# Substitutions in a nanobody against a DUF3775 protein

The target, a DUF3775 domain-containing protein from Sphingomonadales: MDRRSILASLLAFDRPLPELNDALDGLEWSDEPVETLRRTHIAAVVRRFAAATLTAGEVEAWASLVESREDLGFEPRHEEAIADALFDLGNPDLQGALHEIVDDLLEALEG

The starting nanobody: DVQLQASGGGSVQAGGSLRLSCVASQNISDFVLMGWYRQVPGSQRERVALISKDRTLYAGSVEGRFTISRDNAKNSIYLQMNNLKPEDSAVYYCRALRTRNYWGQGTQVTVSS

Structure prediction before any mutation:
């Protein structure tokens, strides 16, 4: 798979994290933003957590992986909202409390 | 392009303090936010603290012990790290966000028990 396809799969979180990590490890370093992280990507992950199809640990690991990429752009004029949401999702002290902020997260991303 | 230079790392005994600095090559008021992250070998980069124009955010594991600050005149952010613990040992990275992430080279922090 090429870089664009691997990053699109990461953003969609349509594969298990071990598969995504393996694919990303096969890429050479790049800081060219070939895909864009959008509010909709984060909102979809939050909804899957709320529906119990993702664990808090999976959400944390996904947020950390996405936030580490230098080859992802951030949705224009929504960069701070996206960064704040990722910070909350990736904060290890929020495990167990993430259920309490789901509505606030979705409001910040979609409101 | 944007360059970030982190410094201030070193070795310290548990309970000690260090202050990290990150200098940007451009006016930091142009960034949406800046922050500090840390990484130990074999693990993902971990959030430590973020700062924007309006607010600061901290990881729960460092809240009350670490303080992020900004000095626009010096194009710098800082991380004051107090009451350091061995689990704070890591390479610390400076981050800035505009349309994408910019990362600095890390500075090593080693806390001995």
């Amino acid at each position: 798979m090429d870089r664009r396809s691997i990053l699109a799969s990461l953003l969609a979180f349509d594969r298990p994290l071990p598969e995504l990590n393996d694919a990303l490890d096969g890429l050479e370093w790049s800081d060219e933003p070939v895909e864009t992280l959008r509010r909709t990507h984060i909102a979809a992950v939050v909804r899957r957590f709320a529906a119990a199809t993702l664990t808090a640990g999976e959400v944390e690991a996904w947020a950390s992986l996405v936030e580490s990429r230098e080859d992802l752009g951030f949705e224009p004029r929504h960069e701070e909202a996206i960064a704040d949401a990722l910070f909350d999702l990736g904060n290890p002290d929020l495990q167990g409390a993430l259920h309490e902020i789901v509505d606030d997260l979705l409001e910040a991303l979609e409101g | 392009d944007v360059q970030l230079q982190a410094s201030g790392g070193g070795s310290v005994q548990a309970g000690g303090s260090l202050r990290l600095s990150c200098v940007a090559s451009q006016n930091i008021s142009d960034f949406v936010l800046m922050g500090w992250y840390r990484q130990v070998p074999g693990s993902q980069r971990e959030r430590v603290a973020l700062i924007s124009k309006d607010r600061t955010l901290y990881a729960g594991s460092v809240e009350g012990r670490f303080t992020i600050s900004r000095d626009n005149a010096k194009n710098s952010i800082y991380l004051q790290m107090n009451n350091l613990k061995p689990e704070d040992s890591a390479v610390y990275y400076c981050r800035a966000l505009r349309t994408r992430n910019y990362w600095g080279q890390g500075t090593q922090v080693t806390v001995s028990s």

The site is a largely helical surface with adjoining loops. It is rich in acidic residues, including the target's D31, E67, E70, E79, E80, D84 and D88, and also presents the aromatic rings of F74 and F87. The nanobody meets it with its three CDR loops and part of its framework.

All structures and outcomes here are computed rather than measured, so they may be mistaken. Numbering is sequential along each chain and follows no antibody scheme. Every substitution is in the binder, and each trial is compared with the working design, the best one so far.

## V32I

Is V32I predicted to be a gain, a loss or a wash?

A wash. In CDR1, valine and isoleucine both rest against the target's E79 and E80, so the extra carbon finds no new partner. The working design keeps V32.

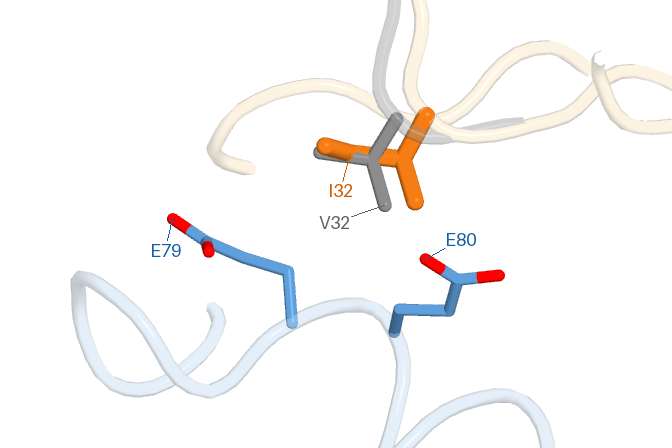
V32I beside the target's E79 and E80, with the old side chain gray, the new one orange and target residues blue. Dashes in these pictures mark polar contacts in a single prediction; the text goes by what most predictions agree on, which may be fewer bonds.

## L57S

How would you classify the modelled effect of L57S: enhancing, neutral or detrimental?

Strongly detrimental. This CDR2 leucine lies against the target's F87. Serine still touches the ring and adds a hydrogen bond to the target's N91, but probably covers much less nonpolar surface. The binder's R100 also loses its salt bridge to the target's D31. L57 stays.

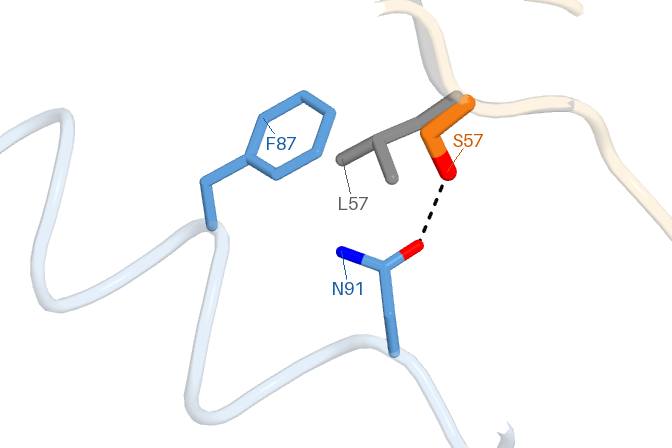
L57S near the target's F87 and N91, with the old binder overlaid on the new pose.

## T99S

Going by predicted binding, is T99S one to keep or toss?

Either, as it makes little difference. This CDR3 residue bonds to the target's F74 backbone to backbone, which serine does just as threonine does. T99 remains.

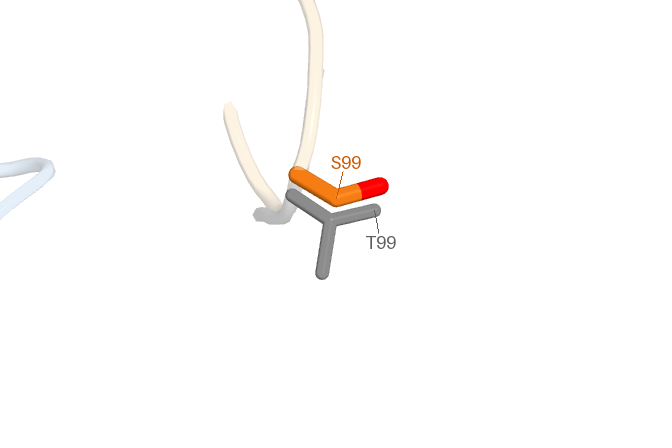
T99S, with no target residue close enough to be drawn.

## L33W+L57R

Could you tell me whether L33W+L57R is expected to gain or lose affinity?

It loses affinity in the model. In CDR1, L33 only grazes the target's A83, whereas tryptophan presses against E80, A83 and D84. Arginine at 57 keeps the contact with the target's F87, forms salt bridges to D84 and D88, and hydrogen-bonds to the D84 backbone. These added contacts do not explain the loss, and the pair is dropped.

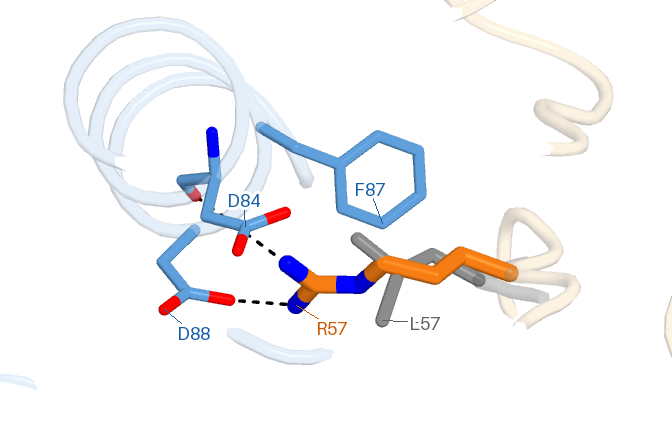
The L57R part of the pair, with the target's D84, F87 and D88.

## L57R

What about L57R alone: a computed gain, loss or wash?

A gain, and it enters the working design. Arginine seems well suited here: its long stem can lie on the target's F87, as leucine does, while its charged tip reaches D84 and D88. The binder's R100 also gains a salt bridge to the target's E70. The comparison points to L33W as the liability in the previous trial, perhaps because tryptophan crowds the helix.

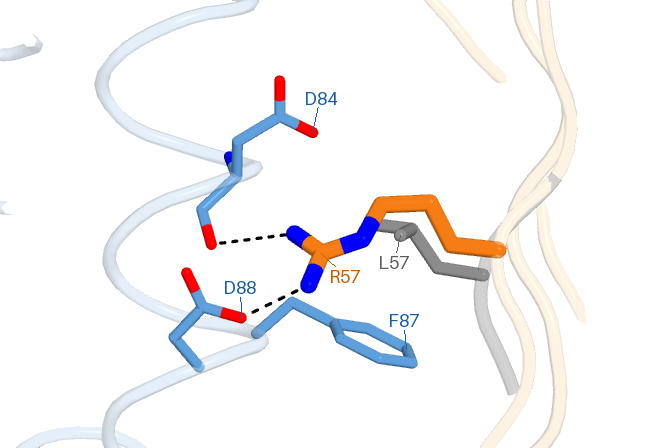
L57R with the target's D84, F87 and D88.

## L97D+R100L

Is L97D+R100L predicted to enhance binding, harm it or leave it alone?

It harms it severely, and the model can no longer place the binder reliably. In the working design's CDR3, L97 sits against the target's F74 and E79, while R100 pairs with D31 and E70. The substitutions put a negative charge near an acid and remove a complementary positive one. Either could be responsible, and neither is kept.

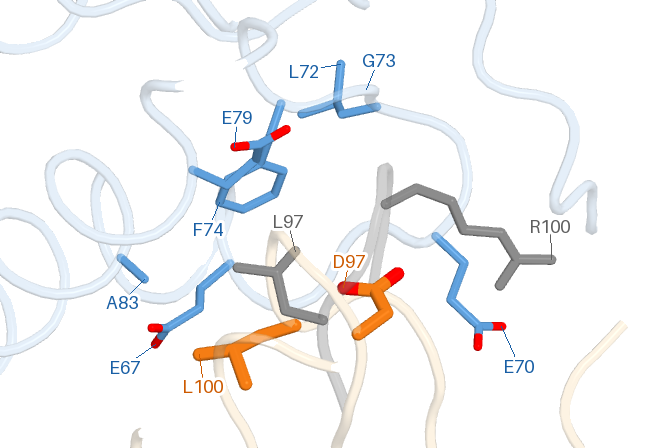
L97D+R100L overlaid on the earlier pose, among target residues including E70, F74 and E79.

## L50S+R55H

Should L50S+R55H be kept or tossed, on predicted binding?

Kept, as the prediction improves. In CDR2, serine at 50 still touches the target's F87, and histidine at 55 replaces a salt bridge to the target's D84 with a hydrogen bond. The binder's R57 now rests against D84 but loses its bond to that backbone, and the binder's R95 loses its salt bridge to the target's E67. Smaller neighbours may let R57 settle differently, but neither substitution can be credited alone.

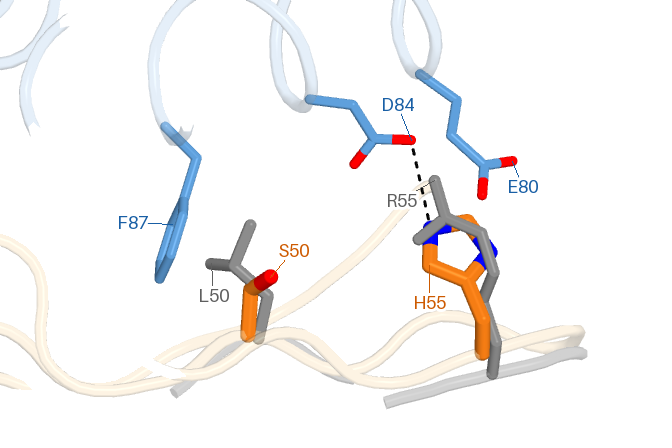
L50S+R55H with the target's E80, D84 and F87.

## R95L

Does modelled affinity rise or fall with R95L?

It rises, and R95L is carried forward. By now this CDR3 arginine only brushes the target's E67, F74 and A83, and leucine makes no lasting contact. Removing a charge that has no firm partner at the interface may help, although the contacts themselves do not account for the gain.

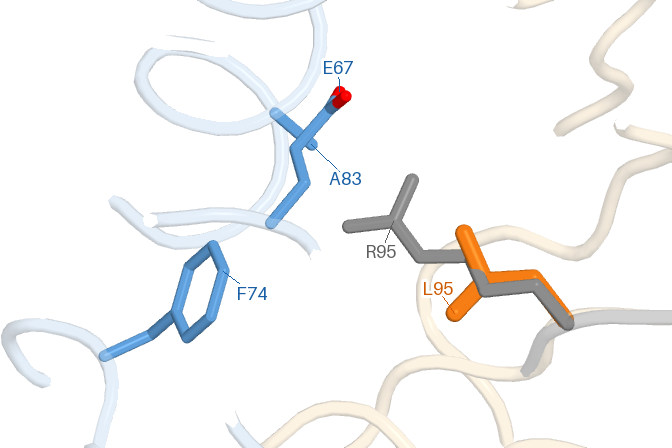
R95L with the target's E67, F74 and A83.

## S52H

Does S52H come out of the prediction as a gain, a loss or a wash?

A large loss. This CDR2 serine hydrogen-bonds to the target's E80. Histidine keeps that bond and also leans against the glutamate, so no missing contact explains the result. The ring may simply be too bulky this close to the helix. S52 stays.

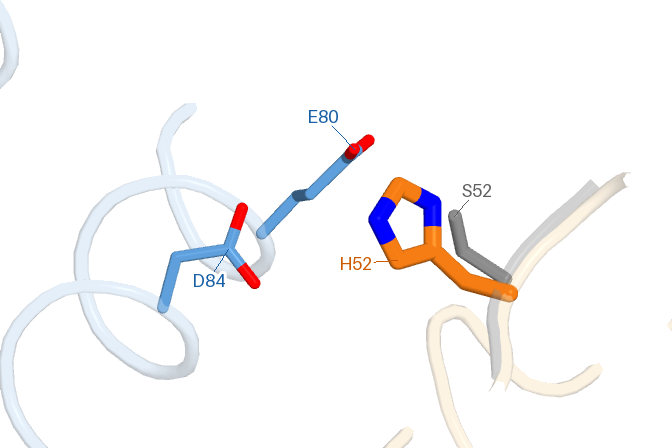
S52H with the target's E80 and D84.

## Y58R

Would you class Y58R as enhancing, neutral or detrimental for predicted affinity?

Neutral. Tyrosine and arginine at this CDR2 position both merely skim the target's F87 and N91. Even on an acidic target, an added positive charge seems to offer little when it reaches no acid. Y58 remains.

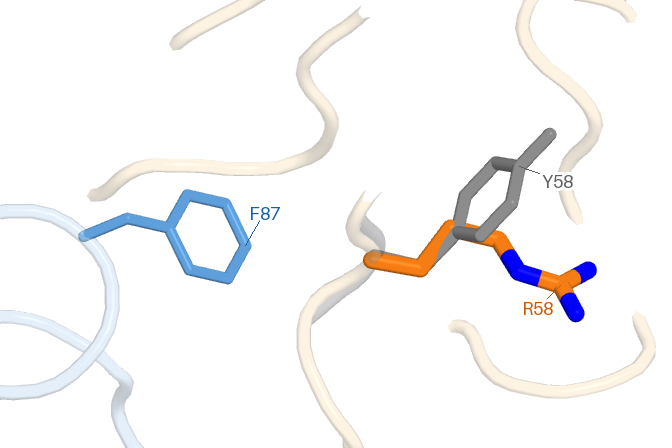
Y58R near the target's F87.

## R57S+Y102F

Keep or toss R57S+Y102F, as far as computed binding goes?

Toss, because the prediction worsens. Serine at 57 retains contact with the target's F87 but gives up the salt bridges to D84 and D88. Position 102 in CDR3 hardly meets the target's E70 with either ring. The lost charge is the likelier cause, though this trial does not separate the two.

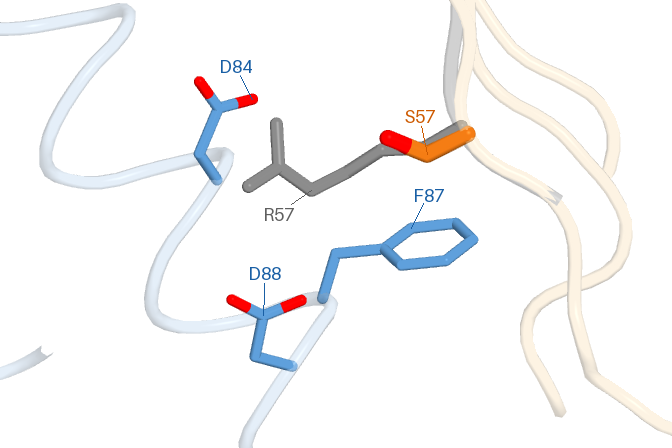
The R57S part of the pair, with the target's D84, F87 and D88.

## A59Q+N101W

Can you say whether A59Q+N101W is predicted to gain or lose affinity?

It loses a great deal in the model and is discarded. Position 59 in CDR2 stays at the fringe, near the target's F87 and N91. In CDR3, N101 hydrogen-bonds to the backbone of the target's E67; tryptophan forfeits that bond and lies against E67, F74 and A83. The binder's framework R47 also loses its hydrogen bonds to the target's A63 and S64. The large ring may shift the interface, but A59Q could contribute.

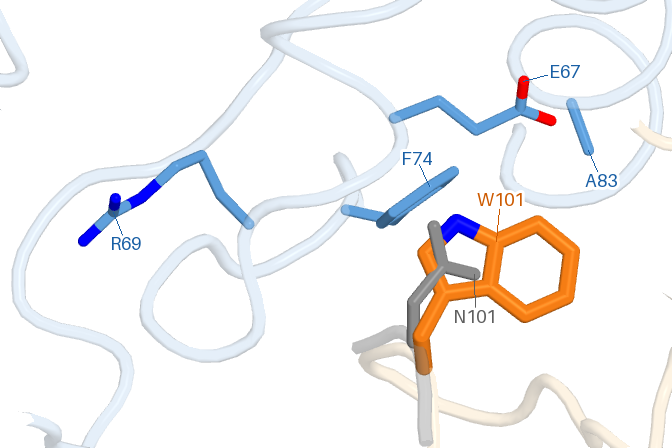
The N101W part of the pair, with the target's E67, R69, F74 and A83.

## R100Y

Is R100Y a modelled gain, loss or wash?

A large loss. Arginine bridges the target's D31 and E70 and hydrogen-bonds to the E70 backbone, while tyrosine only rests on the target's P33. The binder's W103 and G60 lose contacts too. R100 is retained, and its charge looks like an anchor for CDR3, which also fits the result of L97D+R100L.

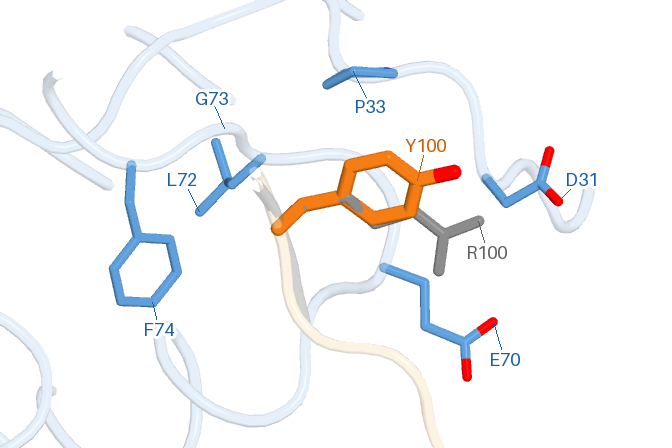
R100Y among target residues including D31, P33 and E70.

## S50I+Y102S

How does the prediction class S50I+Y102S: enhancing, neutral or detrimental?

Neutral. Isoleucine at 50 touches the target's F87 as serine does, and position 102 remains marginal to the target's E70. The binder's R100 loses its salt bridge to E70, while its H55 gains a hydrogen bond to the target's E80. Both positions may be tolerant, or the effects may cancel. The working design is unchanged.

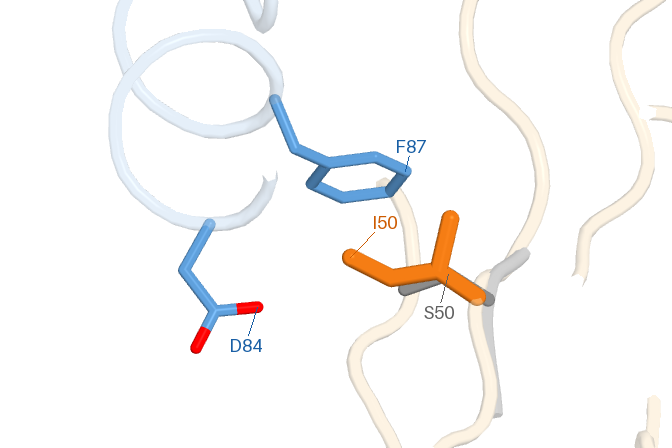
The S50I part of the pair, with the target's D84 and F87.

## R57T

Is R57T worth keeping for predicted binding?

No, it makes the prediction worse. Threonine still meets the target's F87, but it is short and uncharged, and the salt bridges to D84 and D88 disappear. With nothing else substituted, this supports the idea that touching the ring is only part of what R57 provides.

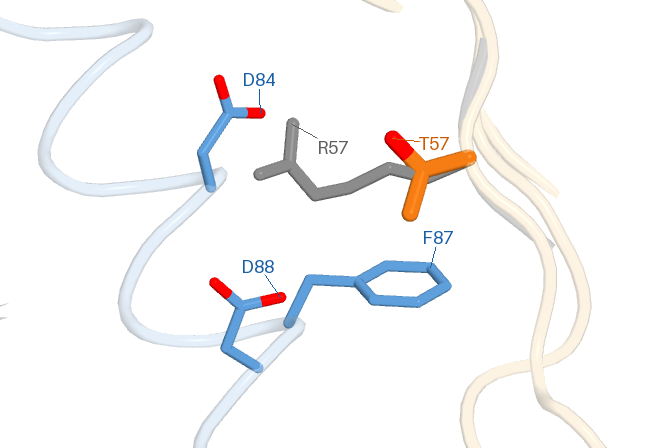
R57T with the target's D84, F87 and D88.

## S50L+R57L

Is affinity expected to go up or down with S50L+R57L?

Down, so the pair is set aside. Both starting leucines return and touch the target's F87, and L57 also meets D84. Leucine cannot form salt bridges to the target's D84 and D88, however. That probably explains the decline, though S50L may play a part.

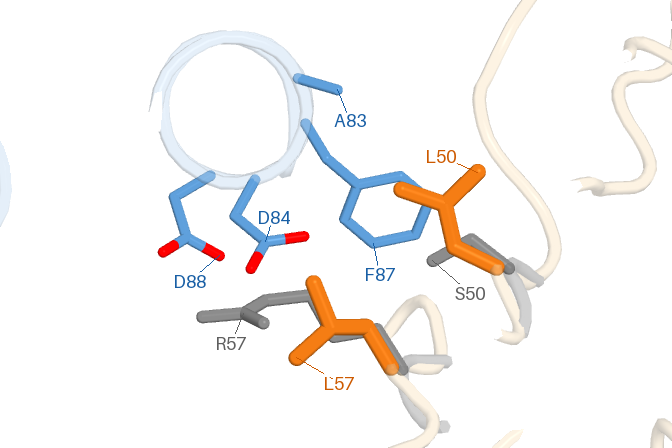
S50L+R57L with the target's A83, D84, F87 and D88.

## R57K

Gain, loss or wash for R57K, according to the model?

A wash. Lysine keeps the contact with the target's F87 and the salt bridge to D88, while letting go of D84. A long, positively charged side chain thus appears sufficient, even without arginine's broader tip. The working design keeps R57.

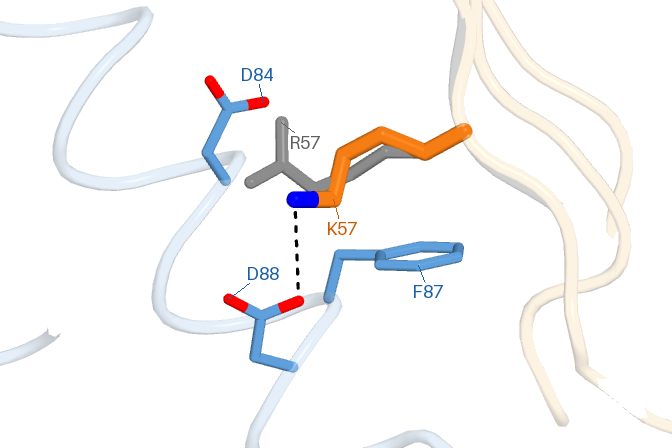
R57K with the target's D84, F87 and D88.

## T99S

In the current working design, is T99S predicted to be enhancing, neutral or detrimental?

Neutral, as before. The backbone hydrogen bond to the target's F74 survives, and the binder's S61 loses its bond to the target's D93 without a clear cost. Threonine's methyl group seems dispensable, but T99 stays.

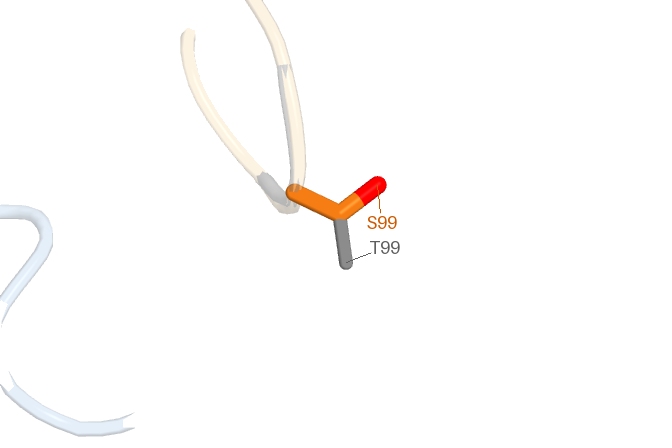
T99S, with no target residue near enough to appear.

## The resulting design

The best design carries L50S+R55H+L57R+R95L. It is predicted to bind far better than the starting nanobody, and its interface is modelled with confidence.

Its sequence: DVQLQASGGGSVQAGGSLRLSCVASQNISDFVLMGWYRQVPGSQRERVASISKDHTRYAGSVEGRFTISRDNAKNSIYLQMNNLKPEDSAVYYCLALRTRNYWGQGTQVTVSS

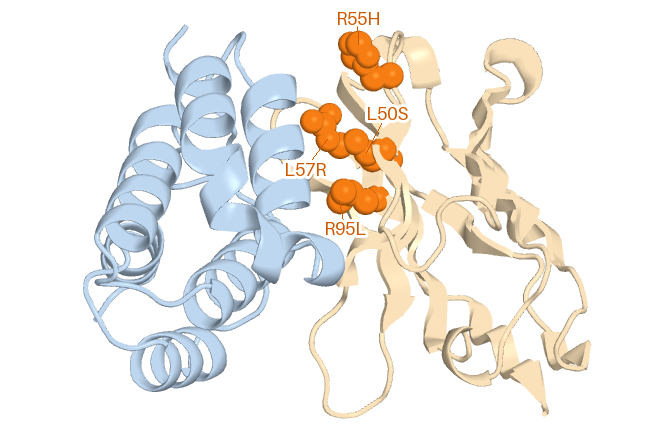
The whole final complex, with the target pale blue, the binder pale orange and the side chains that differ from the start as orange spheres.

## What this target wants from a binder

The predictions favor positive charges placed where they reach the target's acids. Binder position 57 does best with arginine or lysine, lying across the target's F87 and pairing with D88. Position 100 favors arginine between the target's D31 and E70. Charge without a firm partner appears unnecessary: arginine adds nothing at 58, and leucine does better at 95.

The binder's small, polar S52 suits the target's E80, while its L97, N101 and the backbone of 99 gather around the target's F74. In the framework, Y37, R47 and W103 engage the target's E67 and its surroundings, and G60 and S61 bond to D93, although no trial tests these residues directly. Positions 32 and 99 accept conservative substitutions, and 50 and 102 may be flexible too.

The predictions argue against uncharged residues at 57, tyrosine at 100, and bulky rings at 33 and 52. Tryptophan at 101 and aspartate at 97 are also suspect, though each is tried only in a pair. On this surface, a larger side chain that touches more of the target often fares worse in the model.